The surface covered by this nanobody lay on a bacterial CHC2 zinc finger domain-containing protein. It consisted of short strands and loops bearing aromatic, aliphatic and glycine residues, bordered by helices that displayed arginines. All structures and binding effects described here were predicted by computation, and none was measured.

Target sequence: KSPIEEIIGEHVQLRNSGGGNLKGICPFHDEKSPSLSVSPPRGLYYCFGCQAGGDVTRFLRDIEHLDFSEAVERLASRANITLR

Starting nanobody: QVQLQESGGGLVQPGGSLRLSCAASGFTSDDYWMGWFRQAPGKEREFVAASMSDGGVTNYADSVKGRFTISTDNAKNTVYLQMNSLNSGDTAVYYCAAIVFTEYDRYGGRPKAYWGQGTQVTVSS

Here is the predicted structure of the unmutated complex.
Amino acid sequence: KSPIEEIIGEHVQLRNSGGGNLKGICPFHDEKSPSLSVSPPRGLYYCFGCQAGGDVTRFLRDIEHLDFSEAVERLASRANITLR
Amino acid sequence: QVQLQESGGGLVQPGGSLRLSCAASGFTSDDYWMGWFRQAPGKEREFVAASMSDGGVTNYADSVKGRFTISTDNAKNTVYLQMNSLNSGDTAVYYCAAIVFTEYDRYGGRPKAYWGQGTQVTVSS
């Protein structure tokens, strides 16, 4: 089980913004201010600048250009879970 | 369908306070952000504050941190924005927004945004 904070943190410098919320500069569009919000308890992210958002599977699909099955396999590999 | 209704805007003197409310209905998911954006004349709409549906995760724009507080009343599906120490730079139309995450997982549960009609806040001496 890989937390969304760990995975997004490999691609985006995340900073604590209080209340358990994390934020960073959105990697999906070109802007200078941190508009990406990440909620680890909910397993969700959202960019208020470009409306990108979803769960960790969606993030992996968009950032690494994977399909759903590839993203699930990547997540299982990180958790050392055998898919067979 | 999700519907949002803002209230609480008005005219206030510098240094004053206002409390905005946004009543929401029609949610089909427990996973949503609610928050506030504002747009002053001649400027782009900017983020103000947001909270997850359970009230546990909040985010504030730097320009309002320390002066504005977002809160929720889960019994009424209502989010509030307490605005203190208002100044002329806070004059804008304030919009309530809901960002709803669906369970359509083939595409990663892409969020859907819903907007209210806006409420005017004017800070003038």
């Amino acid at each position: 089980k890989s937390p969304i904070e760990e995975i997004i943190g490999e691609h985006v410098q995340l900073r604590n913004s209080g209340g358990g919320n994390l934020k960073g500069i959105c990697p999906f569009h070109d802007e200078k201010s941190p508009s990406l919000s990440v909620s680890p308890p909910r397993g969700l992210y959202y960019c208020f600048g470009c409306q990108a958002g979803g769960d960790v599977t969606r993030f992996l699909r968009d950032i690494e250009h994977l399909d759903f099955s590839e993203a699930v396999e990547r997540l299982a590999s990180r958790a050392n879970i055998t898919l067979r | 369908q999700v519907q949002l209704q803002e209230s609480g805007g008005g005219l206030v003197q510098p240094g004053g306070s206002l409390r905005l409310s946004c009543a929401a209905s029609g949610f089909t998911s427990d996973d949503y952000w609610m928050g506030w954006f504002r747009q002053a004349p001649g400027k782009e709409r900017e983020f103000v504050a947001a909270s997850m549906s359970d009230g546990g995760v909040t985010n504030y724009a730097d320009s309002v941190k320390g002066r504005f507080t977002i809160s929720t009343d889960n019994a009424k599906n209502t989010v509030y924005l307490q605005m203190n120490s208002l100044n002329s730079g806070d004059t804008a139309v304030y919009y309530c927004a809901a960002i709803v995450f669906t369970e359509y997982d083939r595409y990663g549960g892409r969020p859907k945004a819903y907007w209210g009609q806006g409420t005017q806040v004017t800070v003038s001496s």

Numbering runs sequentially along each chain, and residues belong to the binder unless labelled as the target's. Initially, D30 and D31 of CDR1 joined M52, S53 and D54 of CDR2 around target R42. W33, F37, F47 and A50 enclosed target F48, while I99, F101 and P111 of CDR3 covered the patch around target Y46. Each candidate was compared with its parent sequence, the best design up to that point, and only improvements were carried forward.

D31Q/A50G was disfavored by the calculation. D31 had formed a salt bridge with target R42, and A50 had rested against target F48. The candidate could not be placed reliably, so the loss of either the charge or the methyl group may have been responsible.

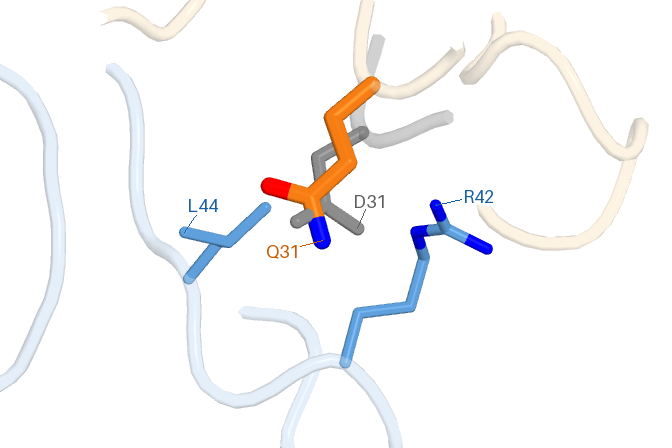
D31Q beside target R42 and L44, with the old side chain gray, the new one orange and target residues blue. Each close-up shows one of several predicted models, with close polar atoms joined by dashes; the text goes by what most predictions agree on, which may be fewer bonds.

M52E/D54G/P111F left predicted binding about the same and was not retained. The salt bridge to target R42 passed from position 54 to E52, and F111 extended proline's contacts to target L44 and G54. The pose shifted, separating F101 from target Y46, and gains may have balanced losses.

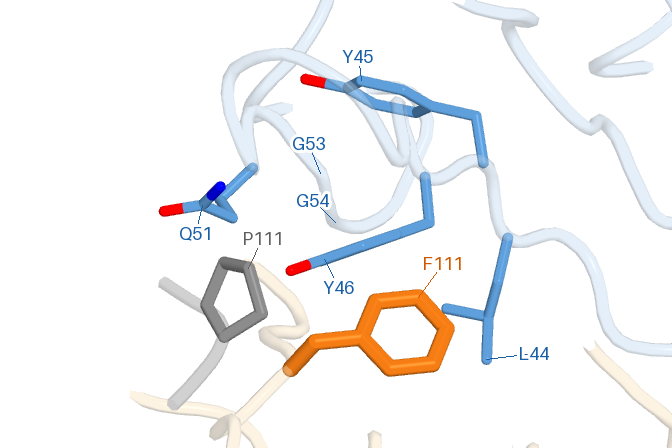
P111F with target L44, Y46, G53 and G54.

S53K/F101W gave a poorer predicted binder, with no dependable pose. Lysine replaced a hydrogen-bond partner of target R42 with a like charge, and tryptophan added bulk against target L44, Y46 and G54. Repulsion and crowding were both plausible causes.

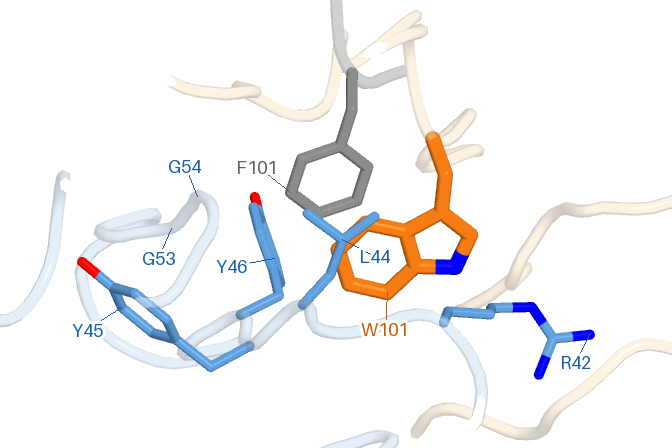
F101W with target R42, L44, Y46 and G54.

T58N/G108N was essentially neutral in the calculation, and the parent sequence stood. N58 found no lasting partner. The backbone of N108 hydrogen-bonded to target R58, but D30 and S53 lost their bonds to target R42, perhaps cancelling the gain.

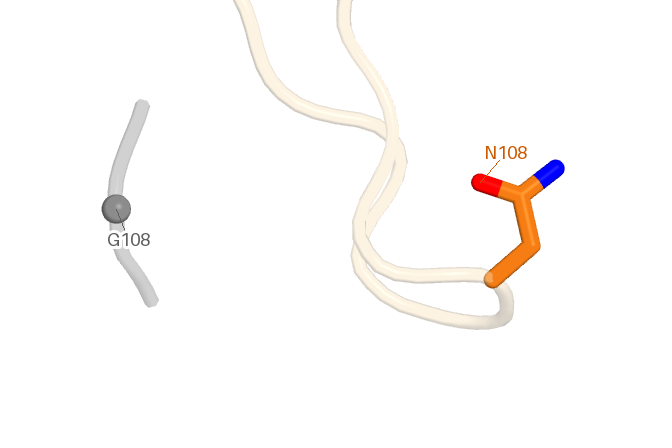
G108N, with the old binder superimposed on the new pose.

D105S/Y107R was predicted to stabilize the complex and became the parent sequence. D105 had placed a negative charge near target D55, a repulsion that serine presumably relieved, while R107 brought a positive charge within grazing distance of the same aspartate. Their contributions could not be separated. Nearby, the G108 backbone gained a hydrogen bond to target D55, and R106 gained one to the backbone of target R42.

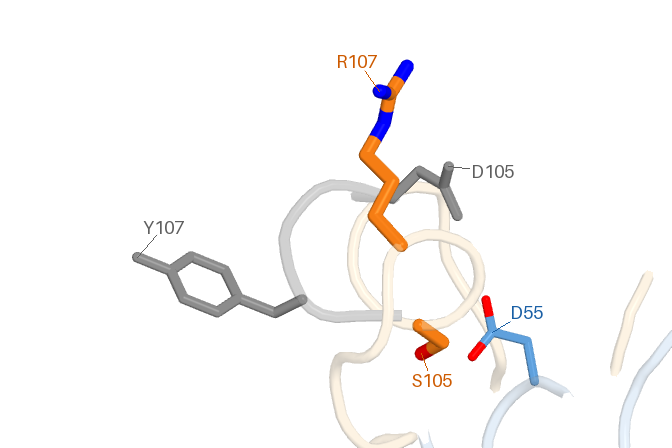
D105S/Y107R near target D55, with the old binder superimposed on the new pose.

R106P/P111Y was predicted to destabilize the complex. Proline removed the side chain that had just reached target R42 and L44, while tyrosine enlarged the residue lying on target Y46 and G53. Without a reliable model, neither mutation could be singled out.

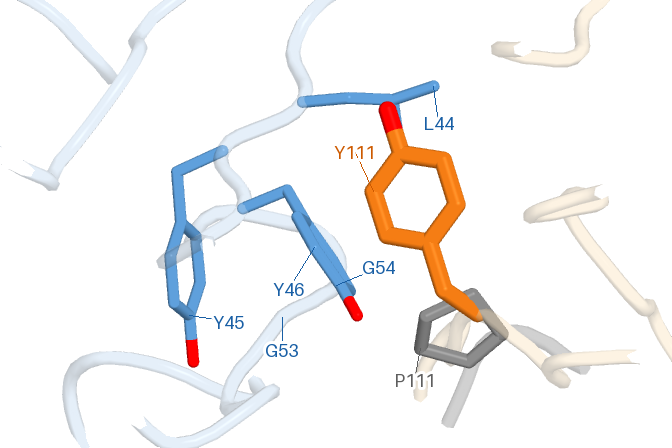
P111Y with target L44, Y46, G53 and G54.

D31G/D54S was disfavored by the calculation, and its pose was uncertain. Both aspartates had formed salt bridges with target R42. Removing them together probably left that arginine without adequate countercharge.

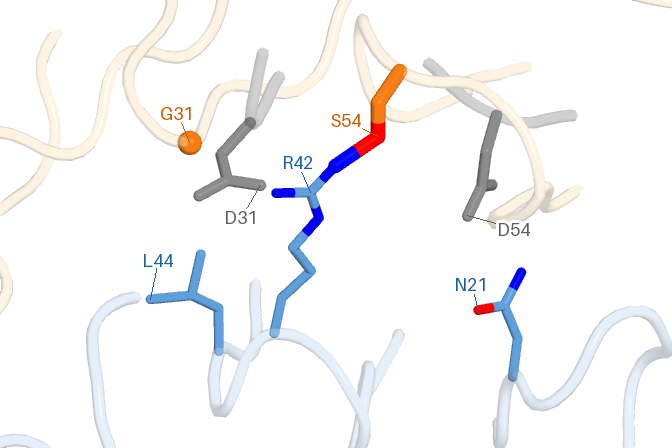
D31G/D54S with target N21, R42 and L44.

With D54N/F101I, the nanobody was a poorer predicted binder and could not be positioned with confidence. Asparagine could not preserve the salt bridge to target R42, and branched isoleucine may have covered target L44, Y46 and G54 less well than a flat ring.

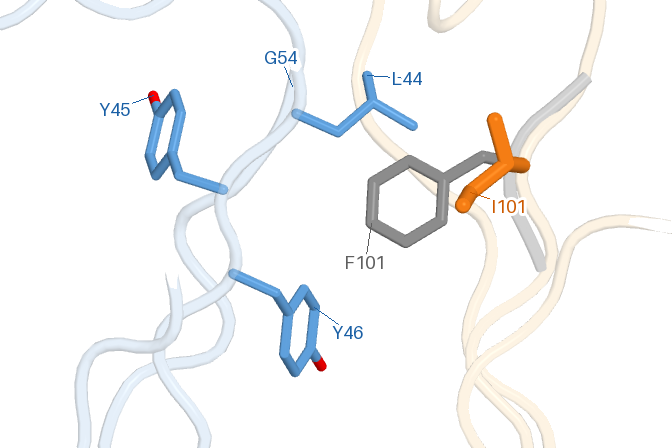
F101I with target L44, Y45, Y46 and G54.

G56L/F101Y/P111Y was favored by the calculation, and all three mutations were kept. In a shifted pose, Y101 still lay on target L44 and G54 and added a hydrogen bond to target D55. Y111 spread across target L44, Y46, G53 and G54, whereas L56 only brushed target G19. Glycines leave backbone exposed for rings to lie against, which made the tyrosines the likelier contributors. R106 meanwhile released the backbone of target R42.

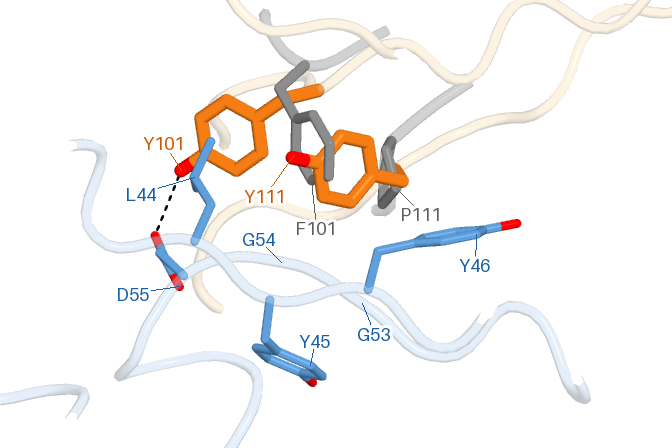
F101Y/P111Y with target L44, Y46, G53, G54 and D55.

A50M/L56R/R106N produced a far poorer predicted binder with no trustworthy pose. L56 and R106 had made only glancing contacts, but A50 sat directly against target F48. Methionine may have overfilled that space, although its effect was not isolated.

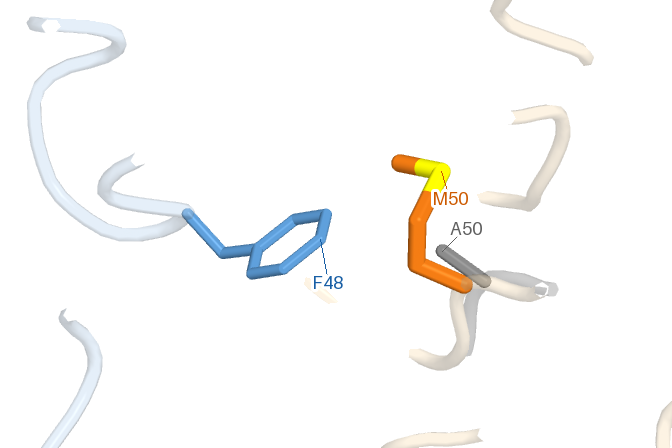
A50M beside target F48, with the variant superimposed on the earlier pose.

D31N/S53F/R107N was predicted to destabilize the complex. N31 stayed against target L44 but lacked the salt bridge to target R42, and the hydrogen bonds from position 53 and the D30 backbone to that arginine also disappeared. Position 107 remained peripheral, so the weakened arginine site seemed the better explanation.

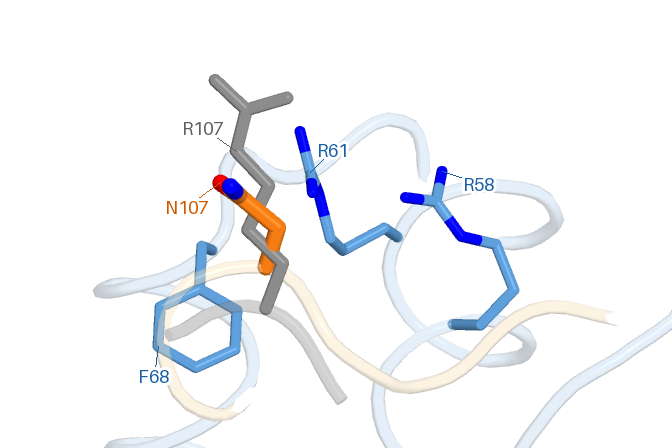
R107N with target R58, R61 and F68.

V57H/Y101G was strongly disfavored by the calculation, leaving the new contacts undetermined. Glycine removed both the ring on target L44 and G54 and the hydrogen bond to target D55. Histidine may also have fitted poorly where valine had met target G19 and N21.

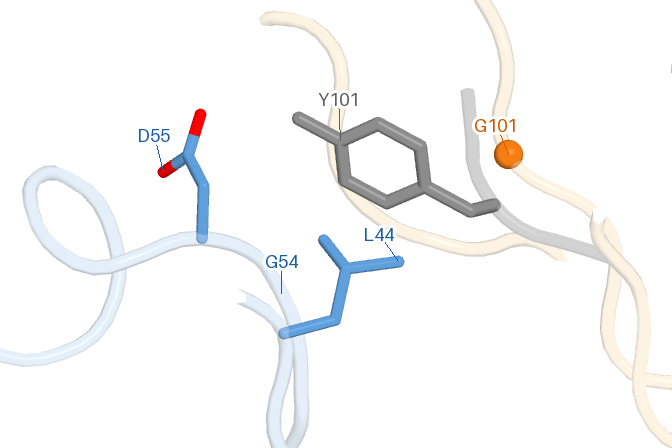
Y101G with target L44, G54 and D55, the variant superimposed on the earlier pose.

M52E/R110Y yielded a better predicted binder and the next parent sequence. E52 preserved methionine's packing against target R42 and added a salt bridge, this time with D54 still present. Y110 scarcely reached target G53, but it removed a positive charge from beside target R58. Either mutation could have helped by improving charge complementarity.

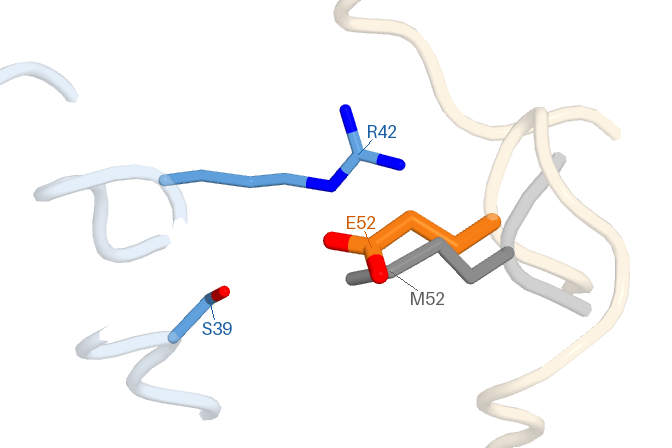
M52E with target S39 and R42.

S53Y/R106F was predicted to destabilize the complex greatly, and no reliable pose emerged. S53 had hydrogen-bonded to target R42, and R106 had leaned on target F68. Lysine, phenylalanine and tyrosine at position 53 had now all appeared in poorer candidates, suggesting a need for a small polar residue, though none was tested alone.

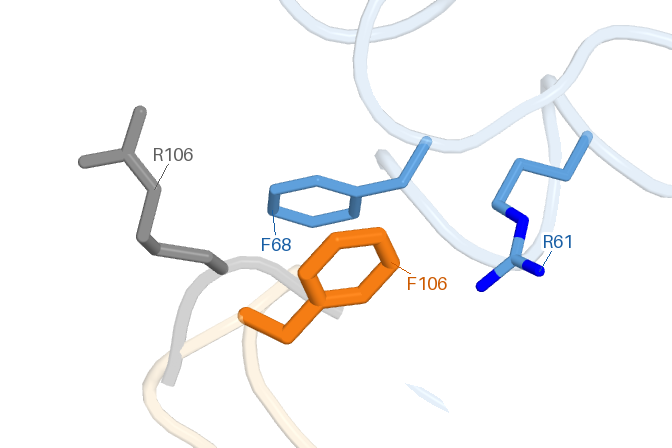
R106F with target R61 and F68, the variant superimposed on the earlier pose.

G108D/G109Y made a much poorer predicted binder whose placement was unresolved. Both glycines had skirted target D55. Side chains here may have crowded the loop or restricted its backbone, and aspartate risked renewing the repulsion between acids.

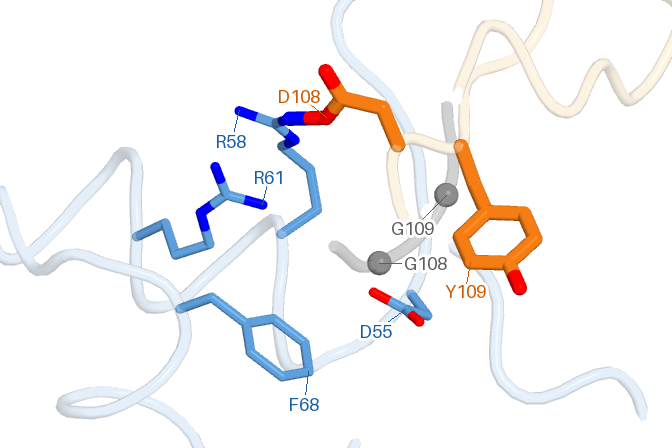
G108D/G109Y with target D55, R58, R61 and F68.

D31N/T102I/R106P was favored by the calculation and carried forward. N31 exchanged the salt bridge to target R42 for a hydrogen bond, I102 and P106 made no persistent contact, and Y101 regained packing against target D55. These contacts did not clearly explain the gain. D31N and R106P had both appeared in disfavored candidates, and may have been tolerated here because E52 now supplied charge, S53 was intact and R106 no longer bonded to target R42.

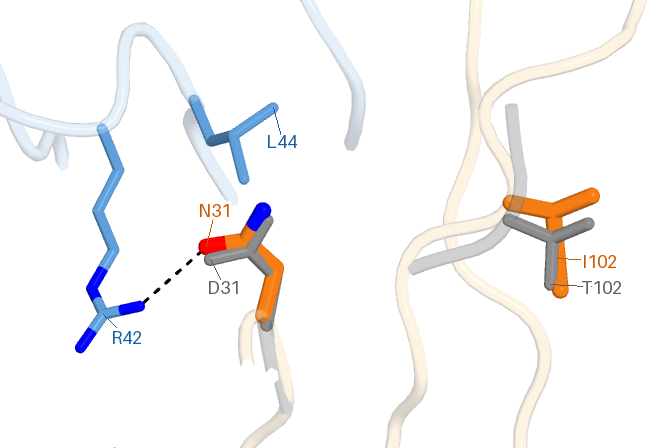
D31N/T102I with target R42 and L44.

E103P/A113S made no appreciable difference to predicted binding and was not adopted. Position 103 remained without a steady partner, and S113 only grazed target Y46 and Q51. A new hydrogen bond from the G109 backbone to target R58 brought no evident benefit.

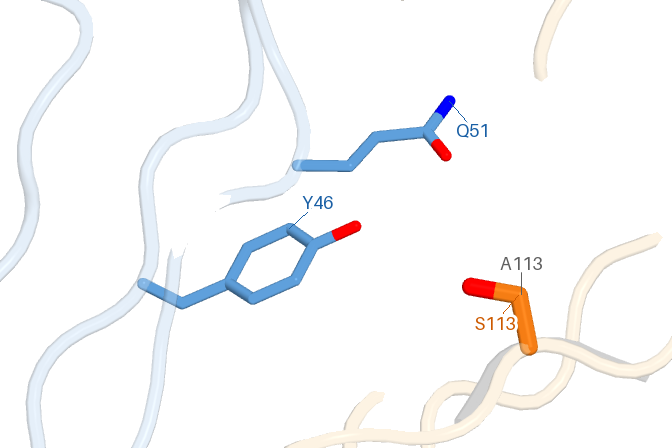
A113S with target Y46 and Q51.

The best design overall was therefore D31N/M52E/G56L/F101Y/T102I/D105S/R106P/Y107R/R110Y/P111Y. It was a far better predicted binder than the starting nanobody, although its interface was modelled with only moderate confidence.

Final sequence: QVQLQESGGGLVQPGGSLRLSCAASGFTSDNYWMGWFRQAPGKEREFVAASESDGLVTNYADSVKGRFTISTDNAKNTVYLQMNSLNSGDTAVYYCAAIVYIEYSPRGGYYKAYWGQGTQVTVSS

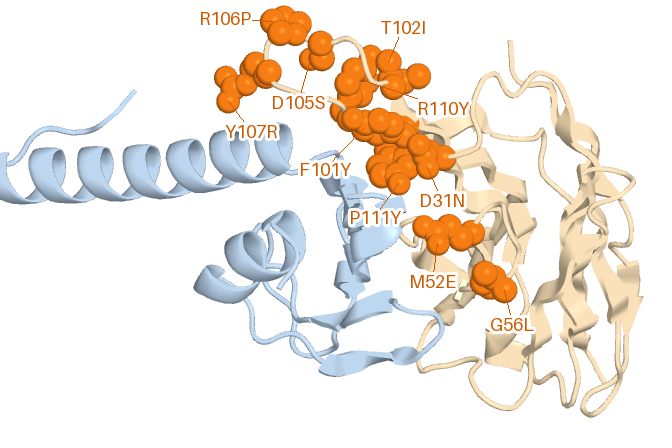
The final complex, with the target pale blue, the binder pale orange and side chains that differ from the start as orange spheres.

Because every candidate combined mutations, the preferences of single positions remained inferences. Around target R42, the predictions favored acids at 52 and 54, a small hydrogen-bonding serine at 53, and aspartate or, in a suitable context, asparagine at 31. Over target L44, Y46, G53 and G54, they favored aromatic rings at 101 and 111, with Y101 also bonding to target D55. Target F48 was accommodated by W33 and F47 with a small alanine at 50. Near target D55 and R58, the favored loop had neutral residues at 105 and 110 and glycines at 108 and 109, whose backbones supplied hydrogen bonds. The predictions argued against bulk at 50, 53, 108 and 109, loss of the ring at 101, removal of the acids around target R42 without replacement, and like charges facing target D55 or R58.